# Side-chain replacements in a minibinder for a DinB-like protein

The target is a DinB-like domain-containing protein from Cytobacillus. Its binding site is a largely helical surface bordered by strands and loops.

Target sequence: MRGDTVQSQKQAMIRHHEQFIKFIESIPTSHWRKEINEGKWSVAEVVGHFIPWDEFILKKRLPFVLLHLPLPKAPSAEEMNPTAAEAARNQSQETIIAELLVKRKLIIERISKIPDSYWQKPLIIGNKKISLYDYLIGLAAHDEHHMKQISAIL

Starting binder, 64 residues: MTKEDEGKTFFEIFVLRFLKNHDAEKVLKGKGKKLNLKELVKEVVKSPQFKPFNKEFLPGANFD

A model of the two together, with the target as the first chain:
Amino acid sequence: MRGDTVQSQKQAMIRHHEQFIKFIESIPTSHWRKEINEGKWSVAEVVGHFIPWDEFILKKRLPFVLLHLPLPKAPSAEEMNPTAAEAARNQSQETIIAELLVKRKLIIERISKIPDSYWQKPLIIGNKKISLYDYLIGLAAHDEHHMKQISAIL
Amino acid sequence: MTKEDEGKTFFEIFVLRFLKNHDAEKVLKGKGKKLNLKELVKEVVKSPQFKPFNKEFLPGANFD
């Protein structure tokens, strides 16, 4: 039963990220530069900002999970997000989507290879203790938030 | 945990986890008894307590 629960959680995460990829691929070109709300990011900026954050997850979060080491704190969003948004304004939809999907597919691969026993071990981020599943829920919640923002203007 | 999460989005699960770690009465300003899940999520996301918690788990997220 406990092993079935971990497998169910792992499959739910993989399914989420596969659905995220399909959603990103489905975004019409006609809406790519449209603002998600007045004075807010465009769809391009929202999609593009995932690139440096997925890179952070791949390089600074998932490897430390496998090593049973405290996870590095996140870099400053106030610095990274404007830089990512500017990059998205200067790159094509095709380039941004291709780069994001390469990174997201690697995340799926890494999650699929996390041993089941690791799913029960607590993670440490700064002074906080969190389960692996709850950490991954937070990542998926962020994806769902932006998918909802984009869906609302399509 | 899996049973409790059944039928919920990851965003909804994340909000419920947040409430387990915070003073739900203060976050919801006493409204919690009357709120369904969608309404509860909406109130939590608006709360000043949610933004700092979000920054630690969800880099770059703005749930407004």

In the binder's first helix, F10, F11, I13 and F14 lie along the target helix carrying I137 and A141. The binder's fourth helix and following loop reach target W53, K128, I130 and H142.

All structures are computed, and binding changes reflect predictions rather than measurements. Each candidate is made from and compared with the working design, the best so far.

## L58N

Our model suggests that L58N has little effect on recognition of the target. Leucine in this binder loop touches target G138 and L139. Asparagine still meets G138 and hydrogen-bonds to the L139 backbone, perhaps offsetting the lost nonpolar contact. The starting binder remains the working design.

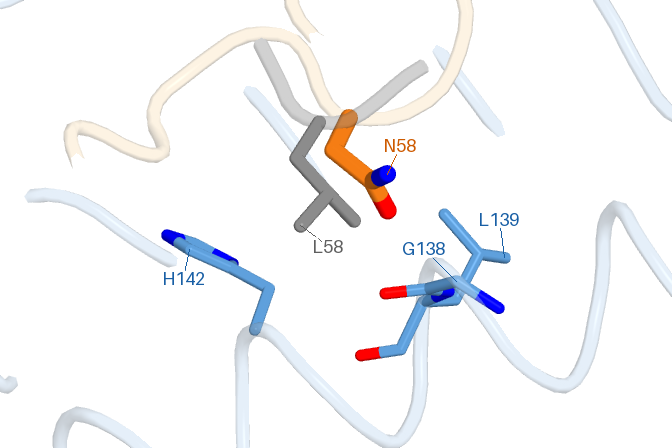
L58N beside target G138, L139 and H142, with the old side chain gray, the new one orange and target residues blue. These views use one predicted model apiece and draw its polar contacts as dashes; only those that persist from model to model count as bonds in the text.

## T9Y + F63Q

Against the target, T9Y + F63Q makes for a worse predicted binder. Tyrosine reaches target E144 and K148, but glutamine exchanges the ring's contacts with A141, H142 and H145 for N81. Binder F11 and N62 also lose backbone hydrogen bonds. Either loop replacement could be responsible, and neither is kept.

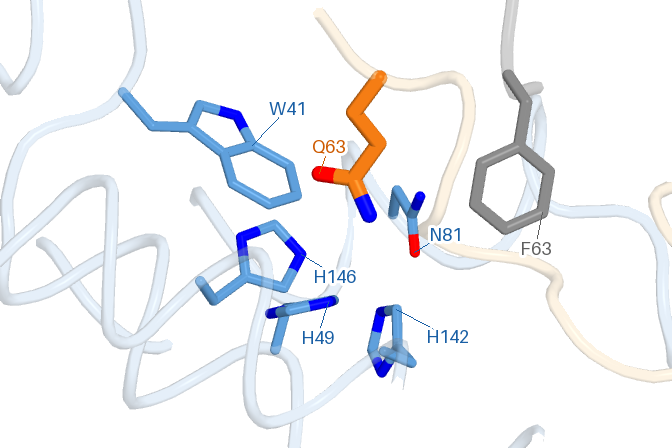
F63Q near target N81 and H142, with the old binder laid onto the new pose.

## R17K + F57Y

With R17K + F57Y, the binder is predicted to bind about as tightly. Lysine preserves the salt bridge to target D134 and adds I137, while tyrosine retains I130 and adds I125 and K128. Conserved charge and aromatic character may explain the tolerance. The working design stands.

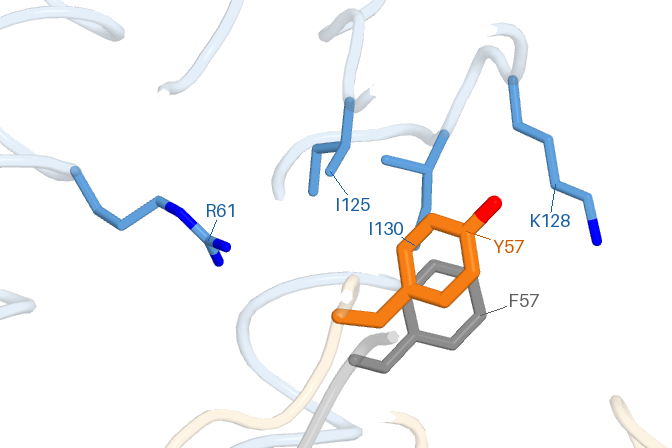
F57Y among target R61, I125, K128 and I130.

## E56D

Our model suggests that E56D leaves recognition essentially unchanged. The shorter acid in the fourth helix loses the salt bridge to target K128 and only grazes R61 and I125, so that bridge seems dispensable here. E56 stays.

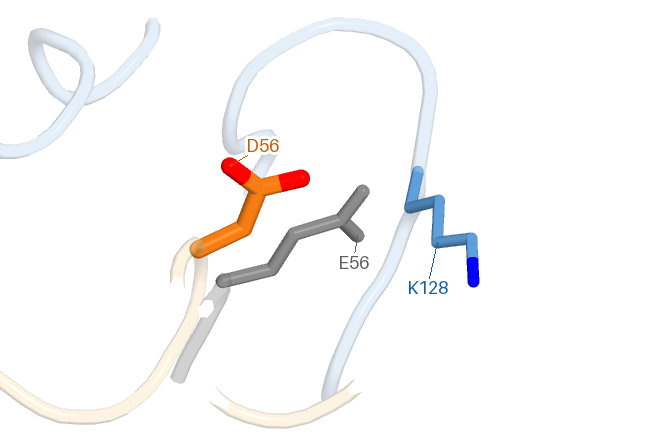
E56D beside target K128.

## T9K + A61Y

T9K + A61Y makes for a poorer binder in the prediction. Lysine meets target E144 but approaches the like charge of K148. Tyrosine touches target H145 where alanine touched H142, and binder F63 loses H145. Repulsion or crowding could contribute, and the pair is dropped.

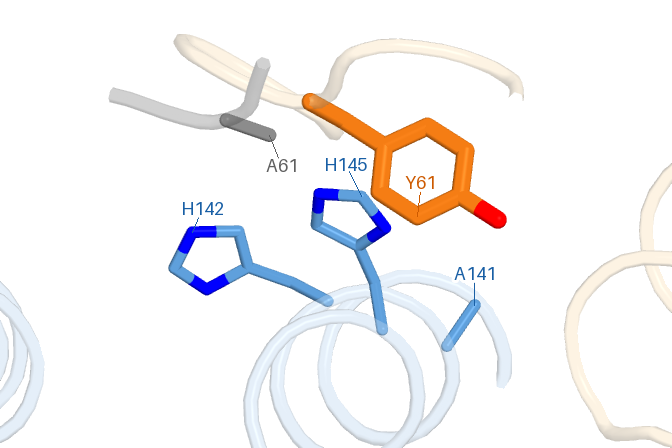
A61Y near target A141, H142 and H145.

## T9H + G60S

With T9H + G60S, the binder is expected to hold the target about as tightly. Histidine contacts target K148, whereas threonine brushed E144. Serine finds no stable partner where glycine skimmed target W53 and H142. Neither is adopted.

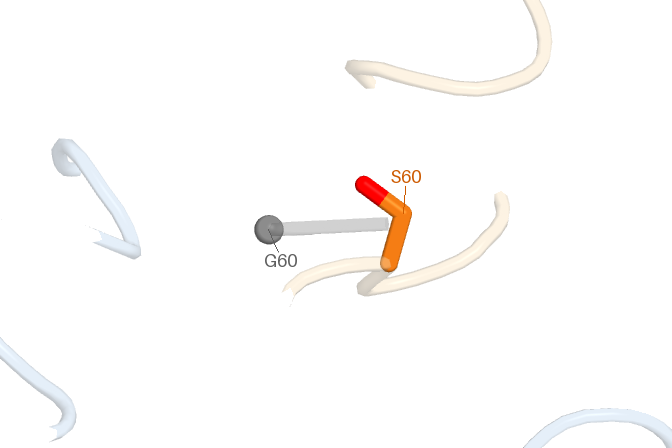
G60S, with the old binder laid onto the new pose and no target residue close enough to draw.

## T2S

Our model suggests that T2S hardly affects recognition. Threonine only grazes target T5 and S8, and serine makes no lasting contact, so there is probably little to lose. The working design is unchanged.

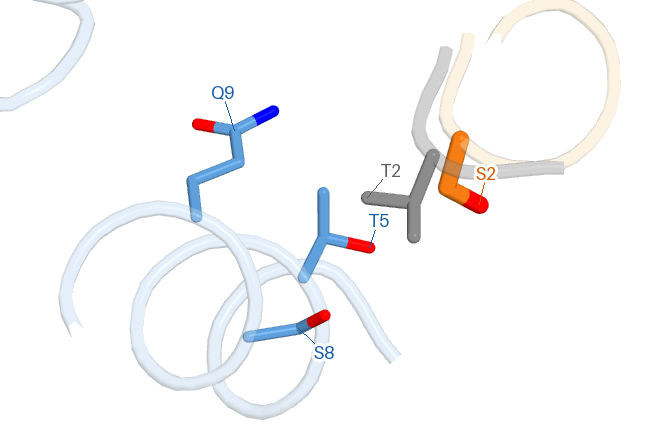
T2S near target T5, S8 and Q9.

## F57V + G60F

Against the target, F57V + G60F makes for a far better predicted binder. Valine keeps the contact with target I130, adds I125 and Y135, and hydrogen-bonds through its backbone to R61. At position 60, a ring now rests against target W53, L139 and H142, where glycine offered no side chain.

A closer nonpolar fit plausibly outweighs the lost contacts with target H145, although the credit cannot be divided between the replacements. This candidate becomes the working design.

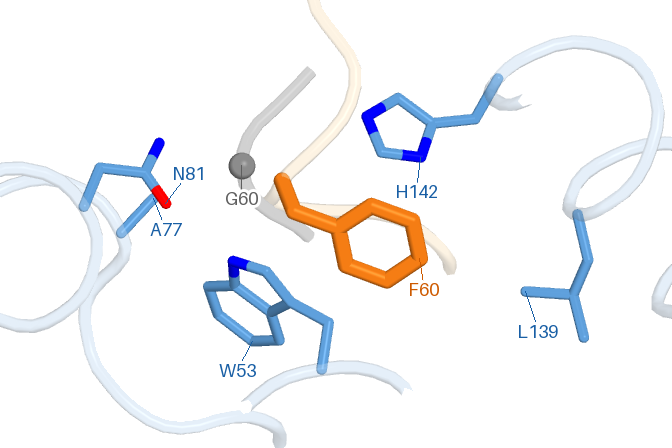
G60F among target W53, L139 and H142.

## F11N + E56N

With F11N + E56N, the binder is predicted to bind far less tightly. In the working design, F11 touches target A141, and E56 lies against I125, G126 and K128. The candidate cannot be placed reliably on the target, so its contacts offer no explanation. It is discarded.

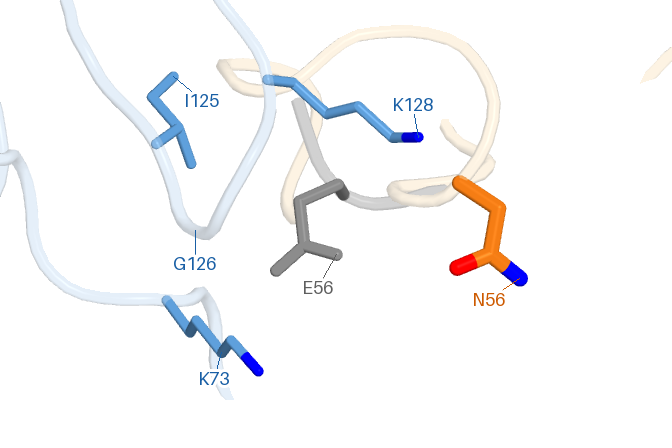
E56N near target I125, G126 and K128, with the variant laid onto the earlier design's pose.

## F53S

Our model suggests that F53S hinders recognition. From the fourth helix, phenylalanine covers target K128 and I130, while serine has no steady partner. A small polar group probably cannot replace the ring against these strand residues. F53 is retained.

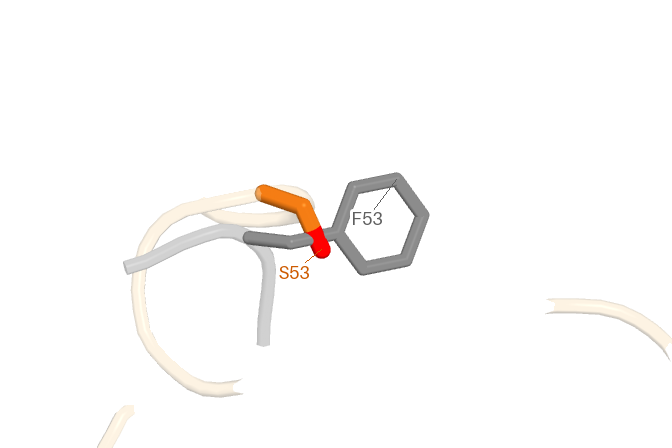
F53S, with the old binder laid onto the new pose and no target residue within drawing range.

## F11K

F11K makes for a better binder in the prediction. Lysine gives up the ring's contact with target A141 but keeps the backbone hydrogen bond to E144. Elsewhere, the backbones of binder M1 and F60 gain hydrogen bonds to target S8 and H142, respectively. The local contacts do not explain the improvement. F11K joins the working design.

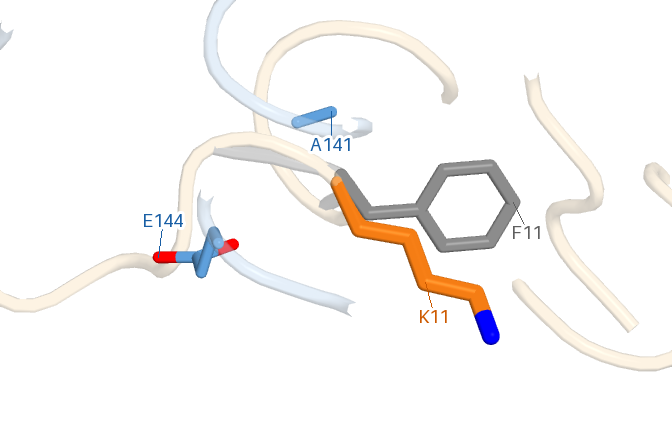
F11K beside target A141 and E144.

## F60K + N62L

With F60K + N62L, modelled binding is weaker. Lysine touches target A77 in place of W53, L139 and H142. Leucine reaches A141, H142 and H145, where asparagine had no stable contact. Losing the ring is a plausible cause, though the pairing prevents a firm assignment. Both are set aside.

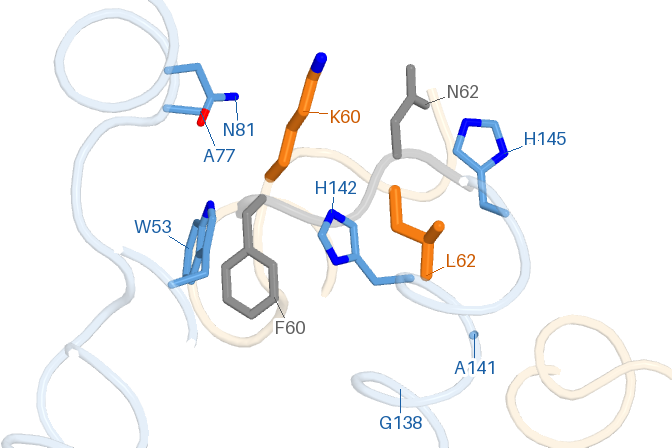
F60K + N62L near target W53, A77, A141, H142 and H145.

## F10Y

Our model suggests that F10Y impairs recognition. Both rings contact target M13, H16, I137, A140, A141 and E144, so these contacts do not explain the decline. The added hydroxyl may suit this largely nonpolar pocket poorly, and binder M1 also loses its bond to the target S8 backbone. F10 stays.

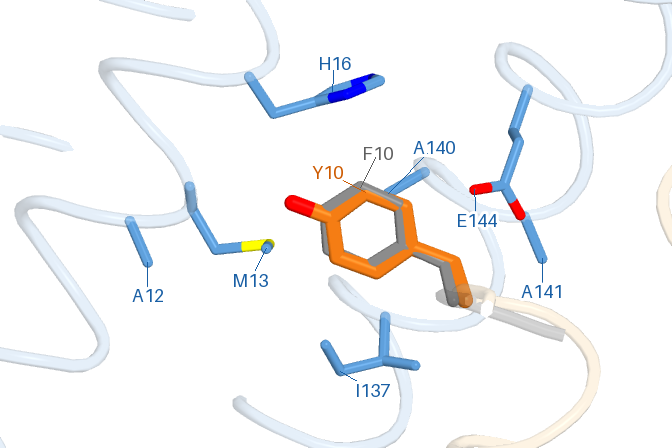
F10Y among target M13, H16, I137, A140 and E144.

## P52D

Against the target, P52D makes for an essentially unchanged predicted binder. Aspartate forms a salt bridge with target K128, which proline only brushed, but binder E56 loses its contact with that lysine. Gains and losses may cancel, and P52D is not carried forward.

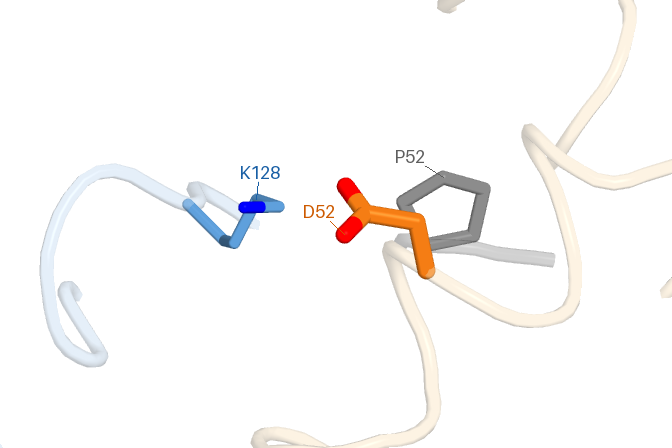
P52D beside target K128.

## F14Q

With F14Q, the binder is expected to bind much less tightly. Phenylalanine spans target I130, D134, I137 and G138, whereas glutamine reaches only I137, which binder F10 no longer touches. The polar amide seems a poor substitute for a broad nonpolar face, and it is rejected.

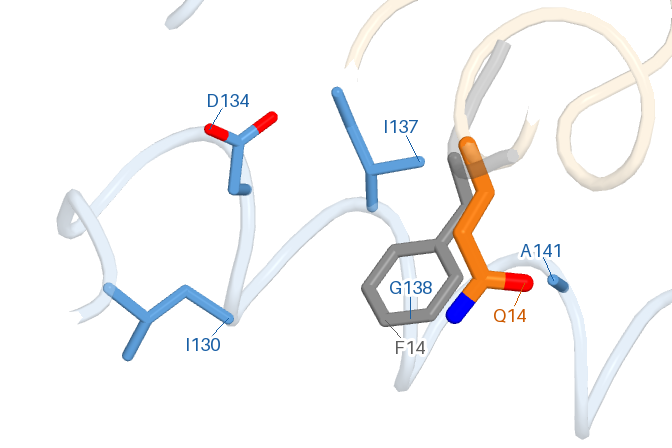
F14Q near target I130, D134, I137 and G138.

## F14G

Our model suggests that F14G hinders recognition. Without the ring, position 14 only grazes target I137, and binder I13 loses that residue too. Lost packing is again the likely cause, though it does not explain why glycine costs less than glutamine. F14 remains.

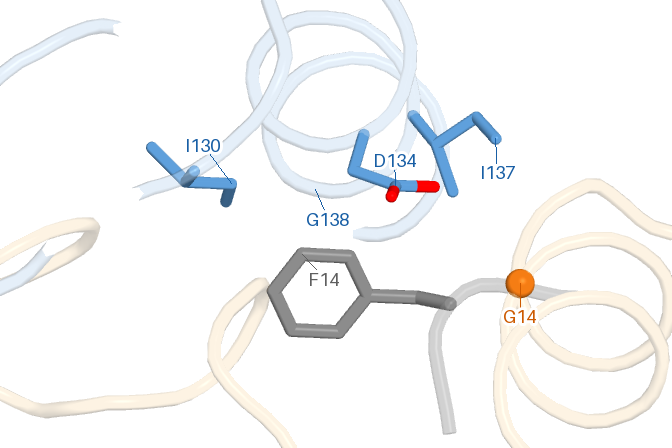
F14G near target I130, D134, I137 and G138.

## E56N

E56N alone makes for a worse predicted binder. Asparagine keeps the backbone hydrogen bond to target R61 and adds one to A74, but leaves K128. Since aspartate is tolerated in the starting binder despite also leaving K128, negative charge may matter more than that particular contact. E56 is kept.

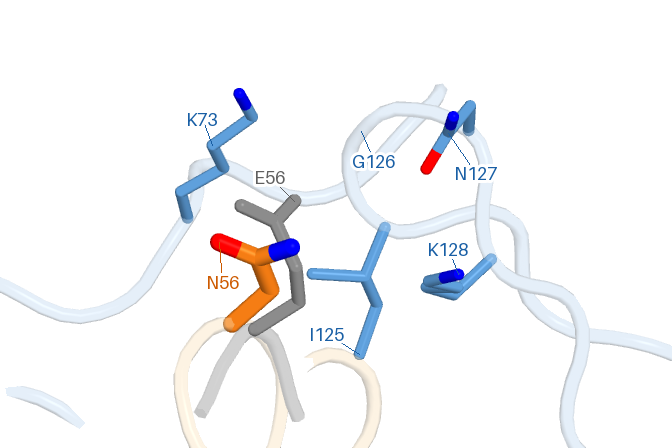
E56N near target K73, I125 and K128.

## T9K

With T9K alone, computed binding is far weaker. Threonine rests against target E144, while lysine meets H145, and the binder shifts so that its F10 loses target M13. The long, positive side chain may fit poorly just ahead of the first helix. T9 stays.

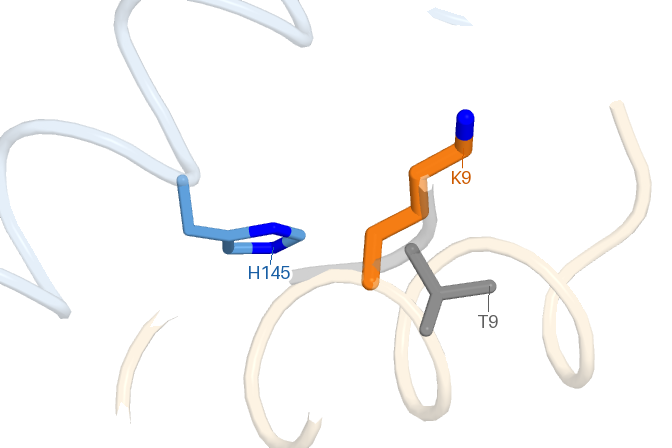
T9K beside target H145, with the old binder laid onto the new pose.

## F14M + L58T

Our model suggests that F14M + L58T greatly hinders recognition. Methionine touches target I137 and A141 but gives up I130, D134 and G138. Threonine keeps G138 while losing Y135 and L139, and the binder shifts. Reduced packing at either position could be responsible, and neither replacement is kept.

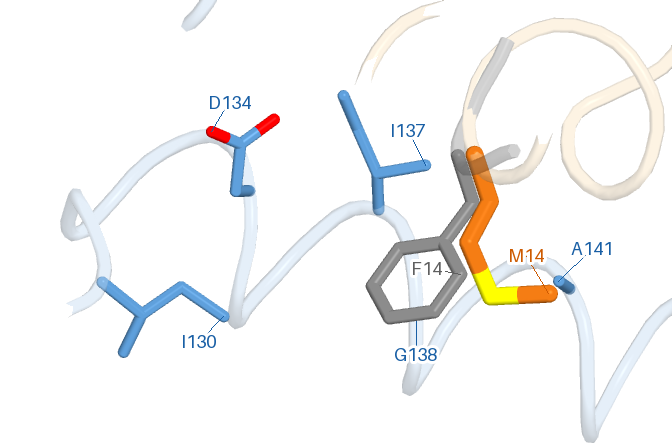
F14M near target I130, D134, I137, G138 and A141.

## The design with F11K + F57V + G60F

The best design carries F11K + F57V + G60F. It is predicted to bind far better than the starting binder, and its interface is modelled with confidence.

Final sequence: MTKEDEGKTFKEIFVLRFLKNHDAEKVLKGKGKKLNLKELVKEVVKSPQFKPFNKEVLPFANFD

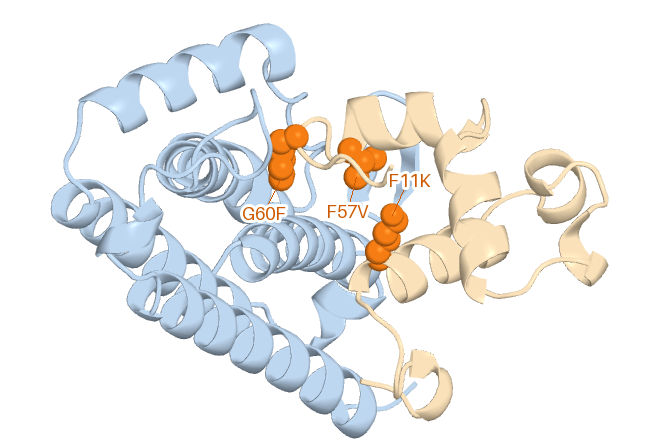
The final complex, with the target pale blue, the binder pale orange and side chains that differ from the start as orange spheres.

## What this target wants from a binder

The predictions favor nonpolar packing from two parts of the binder. In the first helix, phenylalanines at 10 and 14 flank target I137, supported by I13, while arginine or lysine at 17 pairs with target D134. Lysine is preferred to phenylalanine at 11, and threonine suits the loop at 9.

In the fourth helix and following loop, the predictions favor an aromatic ring at 53, an acid at 56, and valine at 57 together with phenylalanine at 60. With binder L58, these cover the target surface formed by W53, I125, I130, Y135, L139 and H142.

They disfavor tyrosine at binder position 10, loss of the ring at 14 or 53, lysine at 9 and asparagine at 56. A new salt bridge to target K128 is not enough to improve predicted binding.